# Side-chain requirements of a minibinder against a Vibrio monooxygenase family protein

A helix-borne tryptophan, closely preceded by a histidine and a pair of tyrosines, was the most distinctive residue of the site. The target was an antibiotic biosynthesis monooxygenase family protein from Vibrio, possibly a single domain of it, and the binder was a 92-residue miniprotein. All structures and binding outcomes reported here were computational predictions, not assay results.

Target sequence: MFIAIYEFEVKAGRVEVFRHAWFEVTKYLHQYAGSLGSRLHDTQQPEVLLAYAQWPDEESWCTPKEIEDPNYHYYWRVMKDCLVASRTLHKLTTNTDYLQQQPFEN

Starting binder: GIKFEAYENPMGPYKMYLLEIEEGDKIYYALMAGKTLALYAVPKSQPEDEPVKYGVAVKLEDINSSDLSDEEVKEFLLEKLKEFMEKVKEEQ

A model of the two together, with the target as the first chain:
């Protein structure tokens, strides 16, 4: 299982807009592109957020299935416009897994 | 105005491209990443959290942005977005 860890430096006053756009993008990625889901985390710095993204393998992350909904791309632009900077901090392969599973809500 | 930007994908490994053209009461966008092309229009008054009404996204069969220079991508997107803008005007 492949994990990407992202850091987002968000423009002051734009964090709530960023969270909403990130959530919309992540829903599309999970529903259509092969993502196994993501989590967005607050950090000790109010405008810095960290995301955990889960994929079957690195290949699926590098060449995700295409999304033919223009709203996915729209929310991507909104998310990008909220950012000062972003980076992929880590690319990980899961070695041992002992997380408690939670089902997605209907 | 016309704005063009090439930027690093914040959640992936490949470069992304955005072209925007402001005209009338709308802003028109072309976004390209790899073989994906999206074209859409947003009213200037639209809240950022509402869905887009005028848009299309397609996979390109013979064109990949990774094979093009930034300027070649800009020229391609400009052509496609102007075609899209004409379609949106016809449907109003």
């Amino acid at each position: 299982m492949f994990i990407a860890i992202y850091e987002f430096e968000v423009k002051a006053g734009r964090v709530e807009v960023f969270r909403h756009a990130w959530f919309e993008v992540t829903k599309y990625l999970h529903q259509y592109a092969g993502s196994l889901g993501s989590r967005l985390h607050d950090t000790q710095q109010p405008e810095v957020l960290l995301a955990y993204a889960q994929w079957p393998d690195e290949e699926s992350w590098c060449t995700p299935k295409e999304i033919e909904d223009p709203n996915y791309h729209y929310y991507w632009r909104v998310m990008k416009d909220c950012l000062v900077a972003s980076r992929t901090l880590h690319k990980l392969t899961t070695n041992t897994d002992y997380l408690q599973q939670q089902p997605f809500e209907n | 105005g016309i704005k063009f930007e090439a930027y690093e994908n914040p959640m992936g490994p490949y470069k992304m491209y955005l072209l925007e053209i402001e005209e009338g009461d709308k802003i028109y966008y072309a976004l390209m990443a790899g073989k994906t092309l999206a074209l859409y229009a947003v009213p200037k008054s639209q809240p950022e959290d509402e869905p887009v009404k005028y848009g299309v996204a397609v996979k390109l069969e013979d064109i990949n942005s990774s094979d093009l220079s930034d300027e070649e991508v800009k020229e391609f997107l400009l052509e496609k977005l102007k075609e899209f803008m004409e379609k949106v005007k016809e449907e109003q």

In the starting model, the binder's strands lay against the target helix carrying that tryptophan, Trp76. One binder loop reached toward target Tyr6 and Phe8, and another toward Arg14 and His20. In each round, a script made replacements in the template, meaning the best design so far.

## Binder loops and strands near target Tyr74 and Trp61

Round 1 changed Glu50 to Gln in a binder loop that only grazed target Tyr74 and Tyr75. Here the replacement kept predicted binding steady, and the template stayed. The glutamine was equally peripheral, suggesting that the charge contributed little.

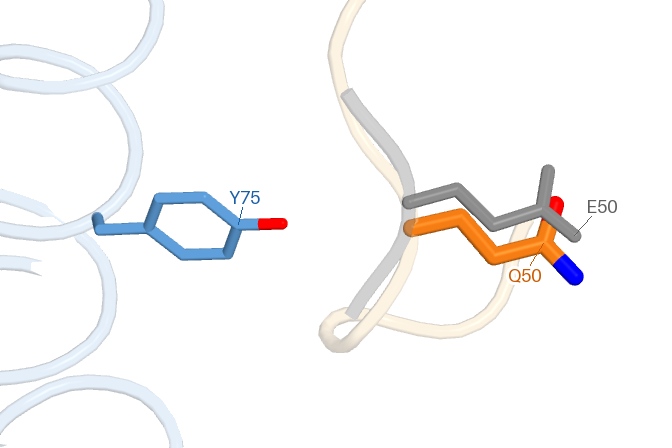
Glu50 to Gln beside target Tyr75, with the old side chain in gray, the new one in orange and the target in blue. Throughout, dashed lines are the polar contacts of just the one model drawn; some don't hold up in repeat predictions, and the text doesn't count them.

In round 2, a variant was built by changing Pro13 to Gly, removing a loop residue that rested against target Trp61 and Cys62. It was predicted to be a much stronger binder and became the template. Glycine itself made little contact, but binder Met11 gained a backbone hydrogen bond to Trp61, and binder Tyr14 settled against target Cys62 and Thr63. Exchanging the rigid proline ring for a flexible backbone probably let these neighbours seat themselves.

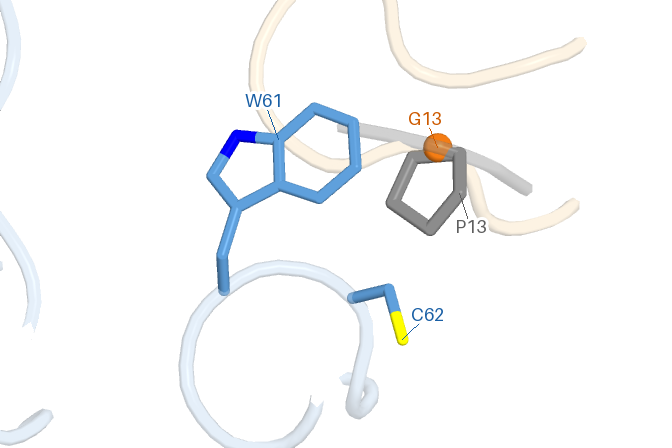
Pro13 to Gly with target Trp61 and Cys62.

Round 3 changed Val42 to Ile on the fourth strand, where valine met target Tyr74. This form was predicted to grip the target about as tightly as the template and was not retained. Isoleucine kept the contact, so either branched hydrophobic residue apparently suited the ring.

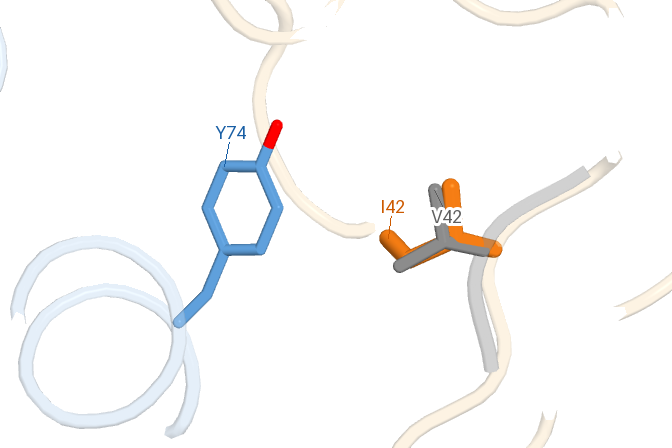
Val42 to Ile with target Tyr74.

Round 4 combined Gly13 to Asn in the loop, Ala33 to Glu on the third strand and Gly55 to Leu on the fifth. The original residues brushed target Trp61 and Cys62, Pro64, and Pro70, respectively. Their joint predicted effect was to weaken binding greatly, and the set was discarded. No reliable binding arrangement emerged. Crowding was plausible, since every replacement added bulk, but none could be singled out.

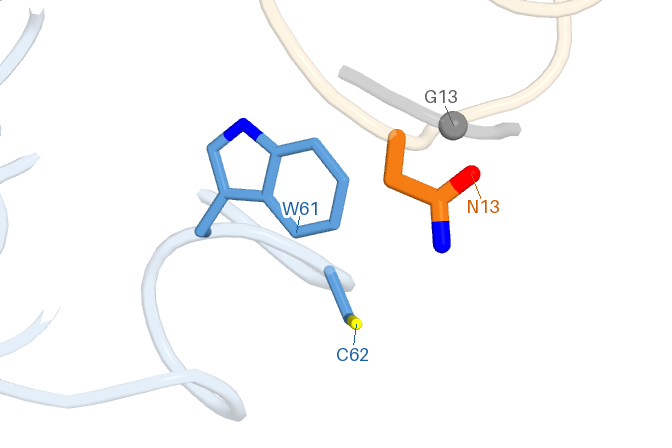
Gly13 to Asn with target Trp61 and Cys62.

## The target's acidic loop and aromatic pocket

Round 5 changed Lys59 to Phe on the fifth strand, where lysine formed a salt bridge with target Glu66. Once this replacement was made, the modelled interaction was undermined, and the template was kept. Phenylalanine still lay against Glu66 but could not pair with its charge, the likely cause of the decline.

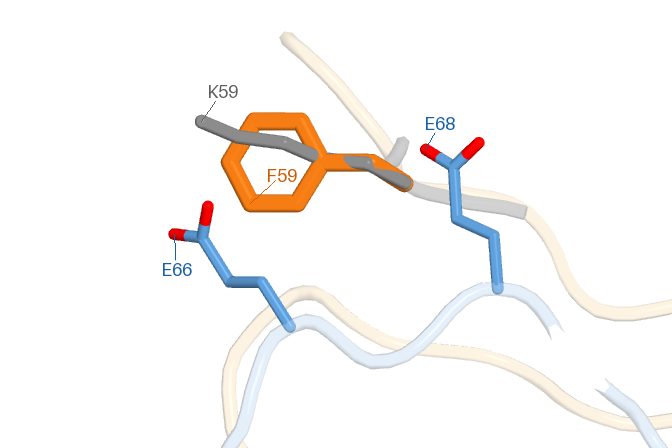
Lys59 to Phe with target Glu66 and Glu68.

Round 6 changed Met11 to Tyr. This loop residue had nestled among target Tyr6, Phe8 and Met79, with backbone hydrogen bonds to Tyr6 and Trp61. In the computational screen, the replacement was predicted to weaken binding severely and was rejected. Tyrosine retained only its packing against Tyr6, and binder Tyr14 lost target Cys62, Thr63 and Pro64. A pocket that accepted a pliable methionine apparently could not accommodate a broad, rigid ring.

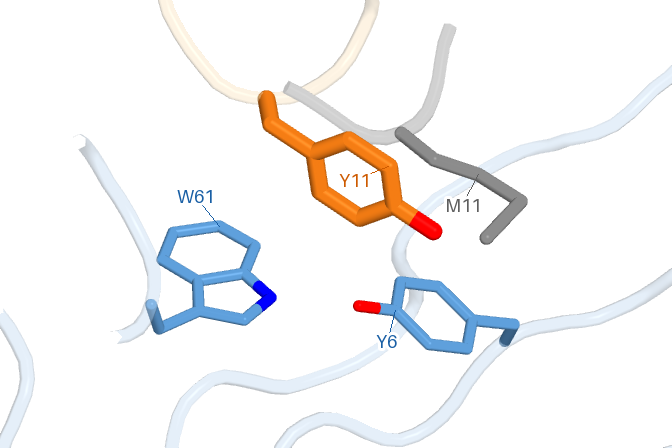
Met11 to Tyr with target Tyr6 and Trp61, the old binder laid onto the new pose.

Round 7 changed Tyr54 to Lys at a loop position with no consistent target contact. Here predicted binding held steady, and the template remained. Lysine also stayed clear of the target, and the loss of a backbone hydrogen bond from binder Asp49 to target Tyr75 had no evident cost.

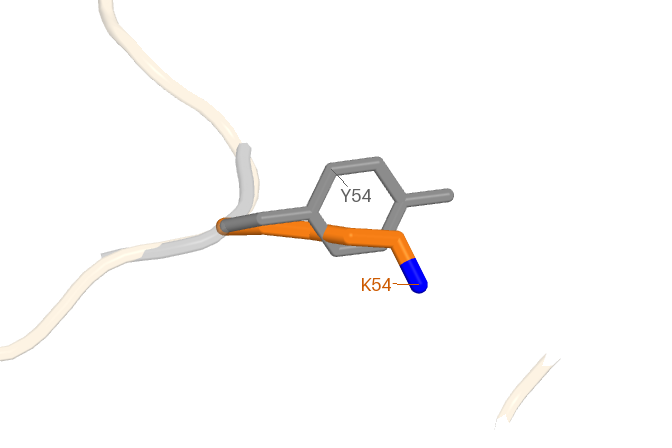
Tyr54 to Lys, with no target residue close enough to be drawn.

The round 8 variant carried Leu18 to Ile on the second strand, with Thr36 to Val and Tyr40 to Met on the fourth. Leu18 had touched target Arg77, Thr36 had hydrogen-bonded to the backbone of target Lys65, and Tyr40 had lain against target His73 and Tyr74. The variant was predicted to be neither stronger nor weaker and was set aside. Isoleucine kept Arg77, valine traded the hydrogen bond for packing against target Glu66 and His73, and methionine met target Pro70 and Tyr74. Gains and losses may have cancelled.

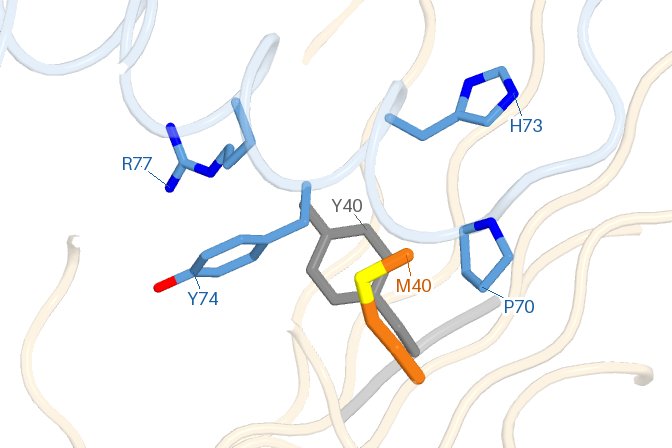
Tyr40 to Met with target Pro70, His73, Tyr74 and Arg77.

Round 9 changed Lys59 to Arg, revisiting the salt bridge to target Glu66. The arginine form was expected to hold the target just as tightly, so lysine stayed. The bridge survived, which, taken with the phenylalanine result, suggested that positive charge mattered more than the group supplying it.

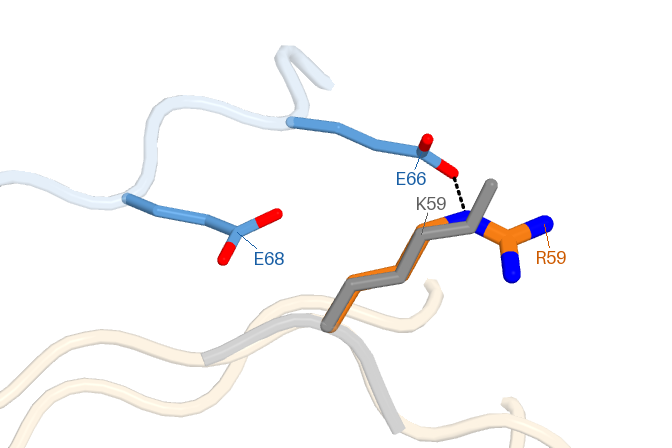
Lys59 to Arg with target Glu66 and Glu68.

## The target helix from His73 to Trp76 and its surroundings

Round 10 changed Met16 to Lys on the second strand, where methionine leaned on target Trp76. The computed effect was to weaken binding sharply, and the replacement was dropped. Lysine still reached Trp76, but binder Tyr14 lost target Cys62 and Lys65. A charged group was probably costly to shield from water here, and may have disturbed the adjoining loop.

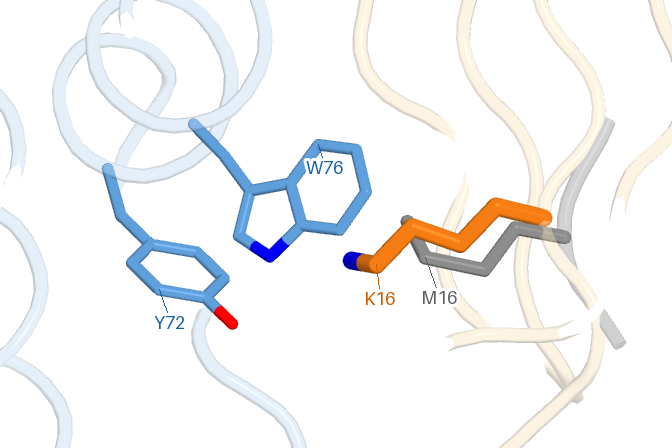
Met16 to Lys with target Tyr72 and Trp76.

Round 11 changed Ala38 to Val on the fourth strand, against target His73. With valine in place, the predicted interaction was badly undermined, and alanine was retained. The complex could not be modelled with confidence. So large a response to so small an addition suggested that the strand lay too near the helix for a branched side chain.

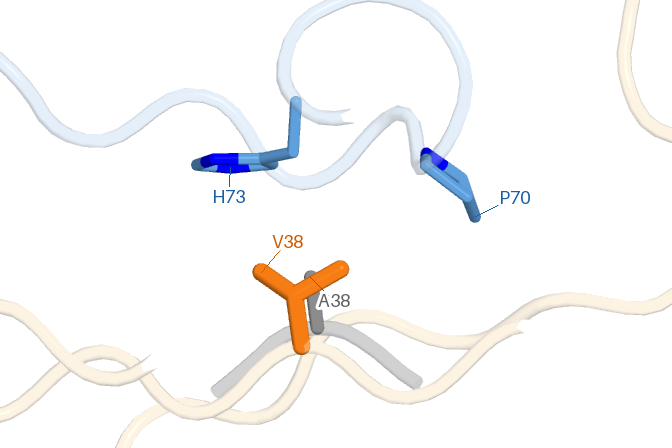
Ala38 to Val with target Pro70 and His73.

Round 12 joined Tyr40 to Ala, Val42 to Ile and Glu50 to Ala. On the fourth strand, Tyr40 had contacted target His73 and Tyr74, and Val42 had contacted Tyr74. The loop residue Glu50 had skimmed Tyr74 and Tyr75. The screen predicted that this combination would strengthen binding, and it became the template.

Ala40 made no lasting contact, Ile42 kept Tyr74, and Ala50 remained marginal. Binder Tyr29 now reached Tyr74, while binder Leu18 lost target Arg77. Removing the Tyr40 ring may have made room for Tyr29, but neither alanine was tested alone, and Ile42 by itself had been neutral, so the gain belonged to the set.

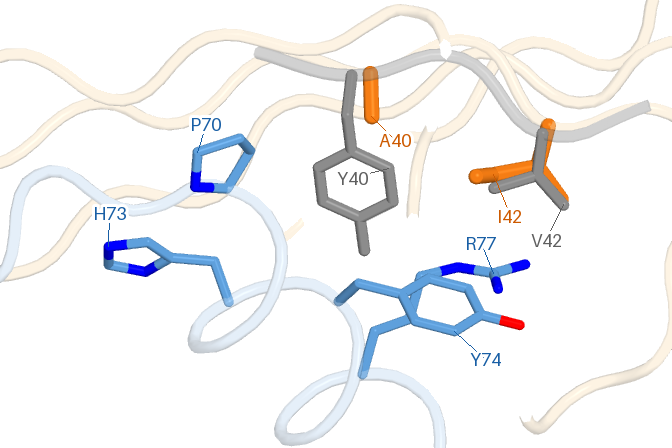
Tyr40 to Ala and Val42 to Ile with target Pro70, His73, Tyr74 and Arg77.

Round 13 made the loop replacements Met11 to Gln, Glu48 to Leu and Val52 to Pro. Met11 had filled the pocket formed by target Tyr6, Phe8, Trp22, Val25, Trp76 and Met79. Glu48 had formed a salt bridge with target Arg14, and Val52 a backbone hydrogen bond with target Asn71. Here predicted binding fell steeply, and the template stood. Glutamine lost Trp22, Val25, Trp76 and the backbone bond to target Trp61. Leucine gave up the salt bridge, and proline, which lacks an amide hydrogen, lost the bond to Asn71. Any of these losses could have contributed.

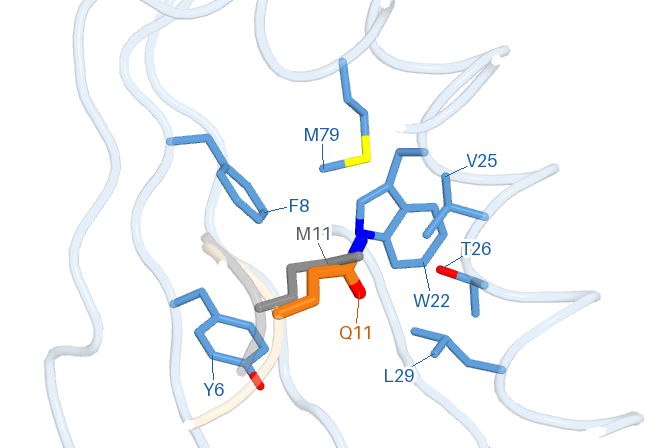
Met11 to Gln with target Tyr6, Phe8, Trp22, Val25, Thr26, Leu29 and Met79.

The round 14 variant combined Pro10 to Phe in the loop with Ala33 to Met and Ala57 to Leu on the strands. Pro10 had rested on target Trp76 and Leu83, Ala33 had grazed target Pro64, and Ala57 had sat against target Glu68, Asp69 and Pro70. It was predicted to be a far weaker binder and was not adopted. Phenylalanine added target Phe8, Met79 and Lys80, and methionine reached Trp76, while leucine exchanged Asp69 and Pro70 for target His73. Broader contact thus did not ensure a better predicted fit, perhaps because the added bulk displaced the sheet.

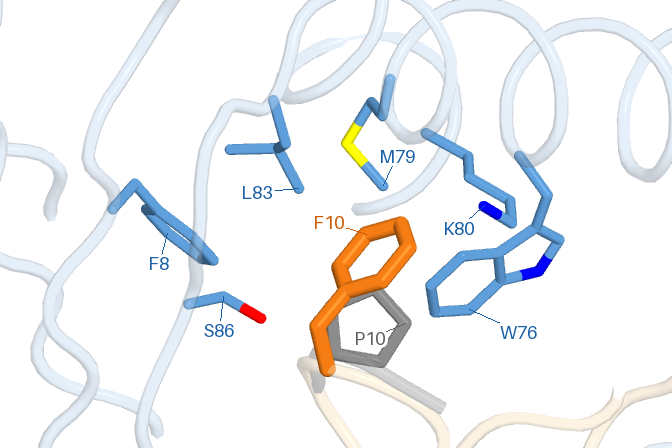
Pro10 to Phe with target Phe8, Trp76, Met79, Lys80, Leu83 and Ser86.

## Around target Glu68 and Arg77

Round 15 changed Val58 to Met on the fifth strand, at the fringe of target Glu68. This form was predicted to grip about as firmly, leaving the template unchanged. Methionine scarcely met Glu68 either, consistent with a position facing largely away from the target.

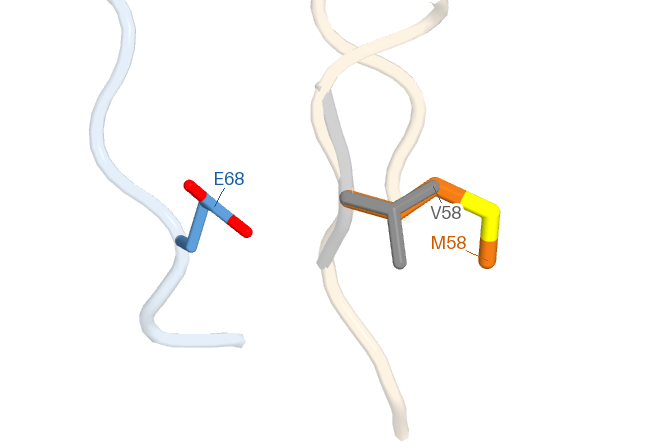
Val58 to Met with target Glu68.

Round 16 changed Glu20 to Tyr on the second strand, where glutamate formed a salt bridge with target Arg77. The predicted effect was to weaken binding greatly, so glutamate was kept. Tyrosine made only glancing contact with Arg77, and binder Tyr14 lost target Cys62 and Thr63. The arginine seemed to need a charged partner that the ring could not replace.

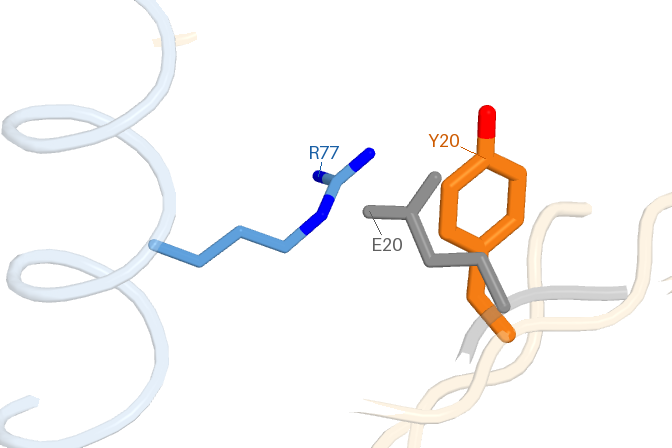
Glu20 to Tyr with target Arg77.

Round 17 tried Tyr54 to Lys on the newer template, where the tyrosine still lacked a regular target contact. Once it was made, the modelled interaction was strengthened, and this variant became the template. Lysine remained out of contact, although binder Leu18 regained target Arg77 and binder Asp49 gained a hydrogen bond to target His20. The contacts did not explain how this arose. The contrast with round 7 suggested an indirect effect that depended on the round 12 replacements.

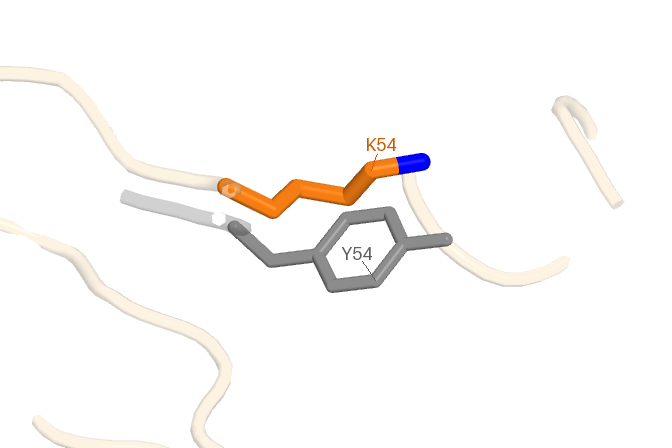
Tyr54 to Lys, with no target residue near enough to appear.

Round 18 changed Ala57 to Ile on the fifth strand, against target Glu68, Asp69 and Pro70. In the screen, this was predicted to weaken binding markedly, and it was rejected. Isoleucine lost Asp69 and met target His73, which binder Thr36 no longer touched. Binder Tyr14 also left target Cys62 and Thr63. The larger side chain probably pushed the surfaces out of register, as leucine may have done in round 14.

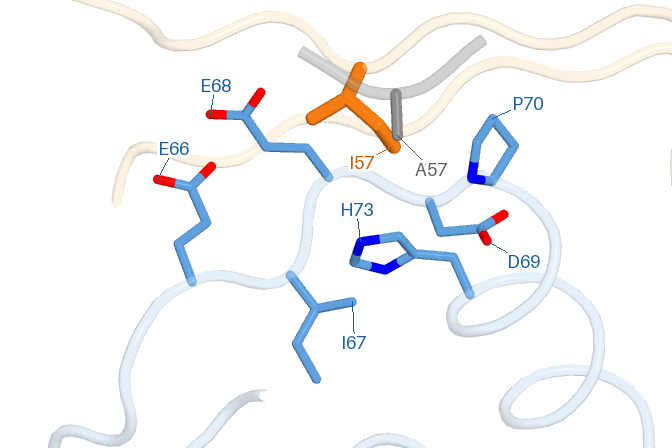
Ala57 to Ile with target Glu66, Ile67, Glu68, Asp69, Pro70 and His73.

Round 19 changed Tyr29 to Asn on the third strand. The tyrosine had lain against target Tyr74 and Arg77 and hydrogen-bonded to the latter. Here predicted binding dropped heavily, and the template was retained. Asparagine hardly reached Arg77 and lost Tyr74, so it was probably too short to supply either the packing or the hydrogen bond.

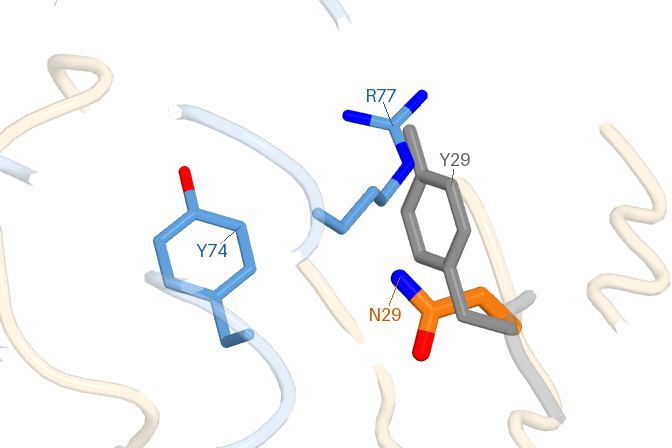
Tyr29 to Asn with target Tyr74 and Arg77.

## What the target asked of a binder

The best design was that of round 17, carrying Pro13 to Gly, Tyr40 to Ala, Val42 to Ile, Glu50 to Ala and Tyr54 to Lys. Its interface was modelled with confidence, and it was predicted to bind far better than the starting design.

Final binder: GIKFEAYENPMGGYKMYLLEIEEGDKIYYALMAGKTLALAAIPKSQPEDAPVKKGVAVKLEDINSSDLSDEEVKEFLLEKLKEFMEKVKEEQ

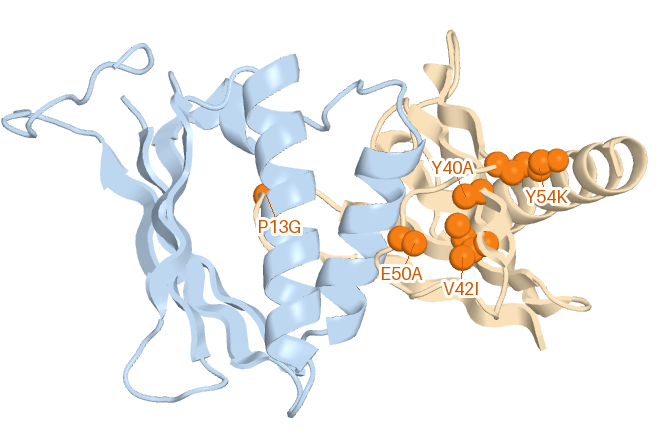
The whole final complex, with the target in pale blue, the binder in pale orange and the side chains that differ from the start as orange spheres.

The predictions favored a pliable hydrophobic side chain at binder position 11, filling the pocket at target Tyr6 and Phe8, and another at 16, against target Trp76. Methionine served at both. They favored glycine at 13, which apparently let binder Tyr14 lie along target Cys62 to Pro64, and tyrosine at 29, spanning target Tyr74 and Arg77. Alanine suited the close approaches at 38 and 57, and valine or isoleucine suited 42.

Among charges, the predictions favored glutamate at binder position 20 for target Arg77, and lysine or arginine at 59 for target Glu66. Binder Glu5 and Glu48 also paired with target Lys80 and Arg14, though neither was tested alone. Alanine at 40 and 50 was supported only as part of a set, and lysine at 54 only once that set was present.

The changes to avoid, according to the predictions, were added bulk at 38 or 57, tyrosine at 11, a positive charge at 16, a short side chain at 29, and aromatic rings in place of the charges at 20 and 59.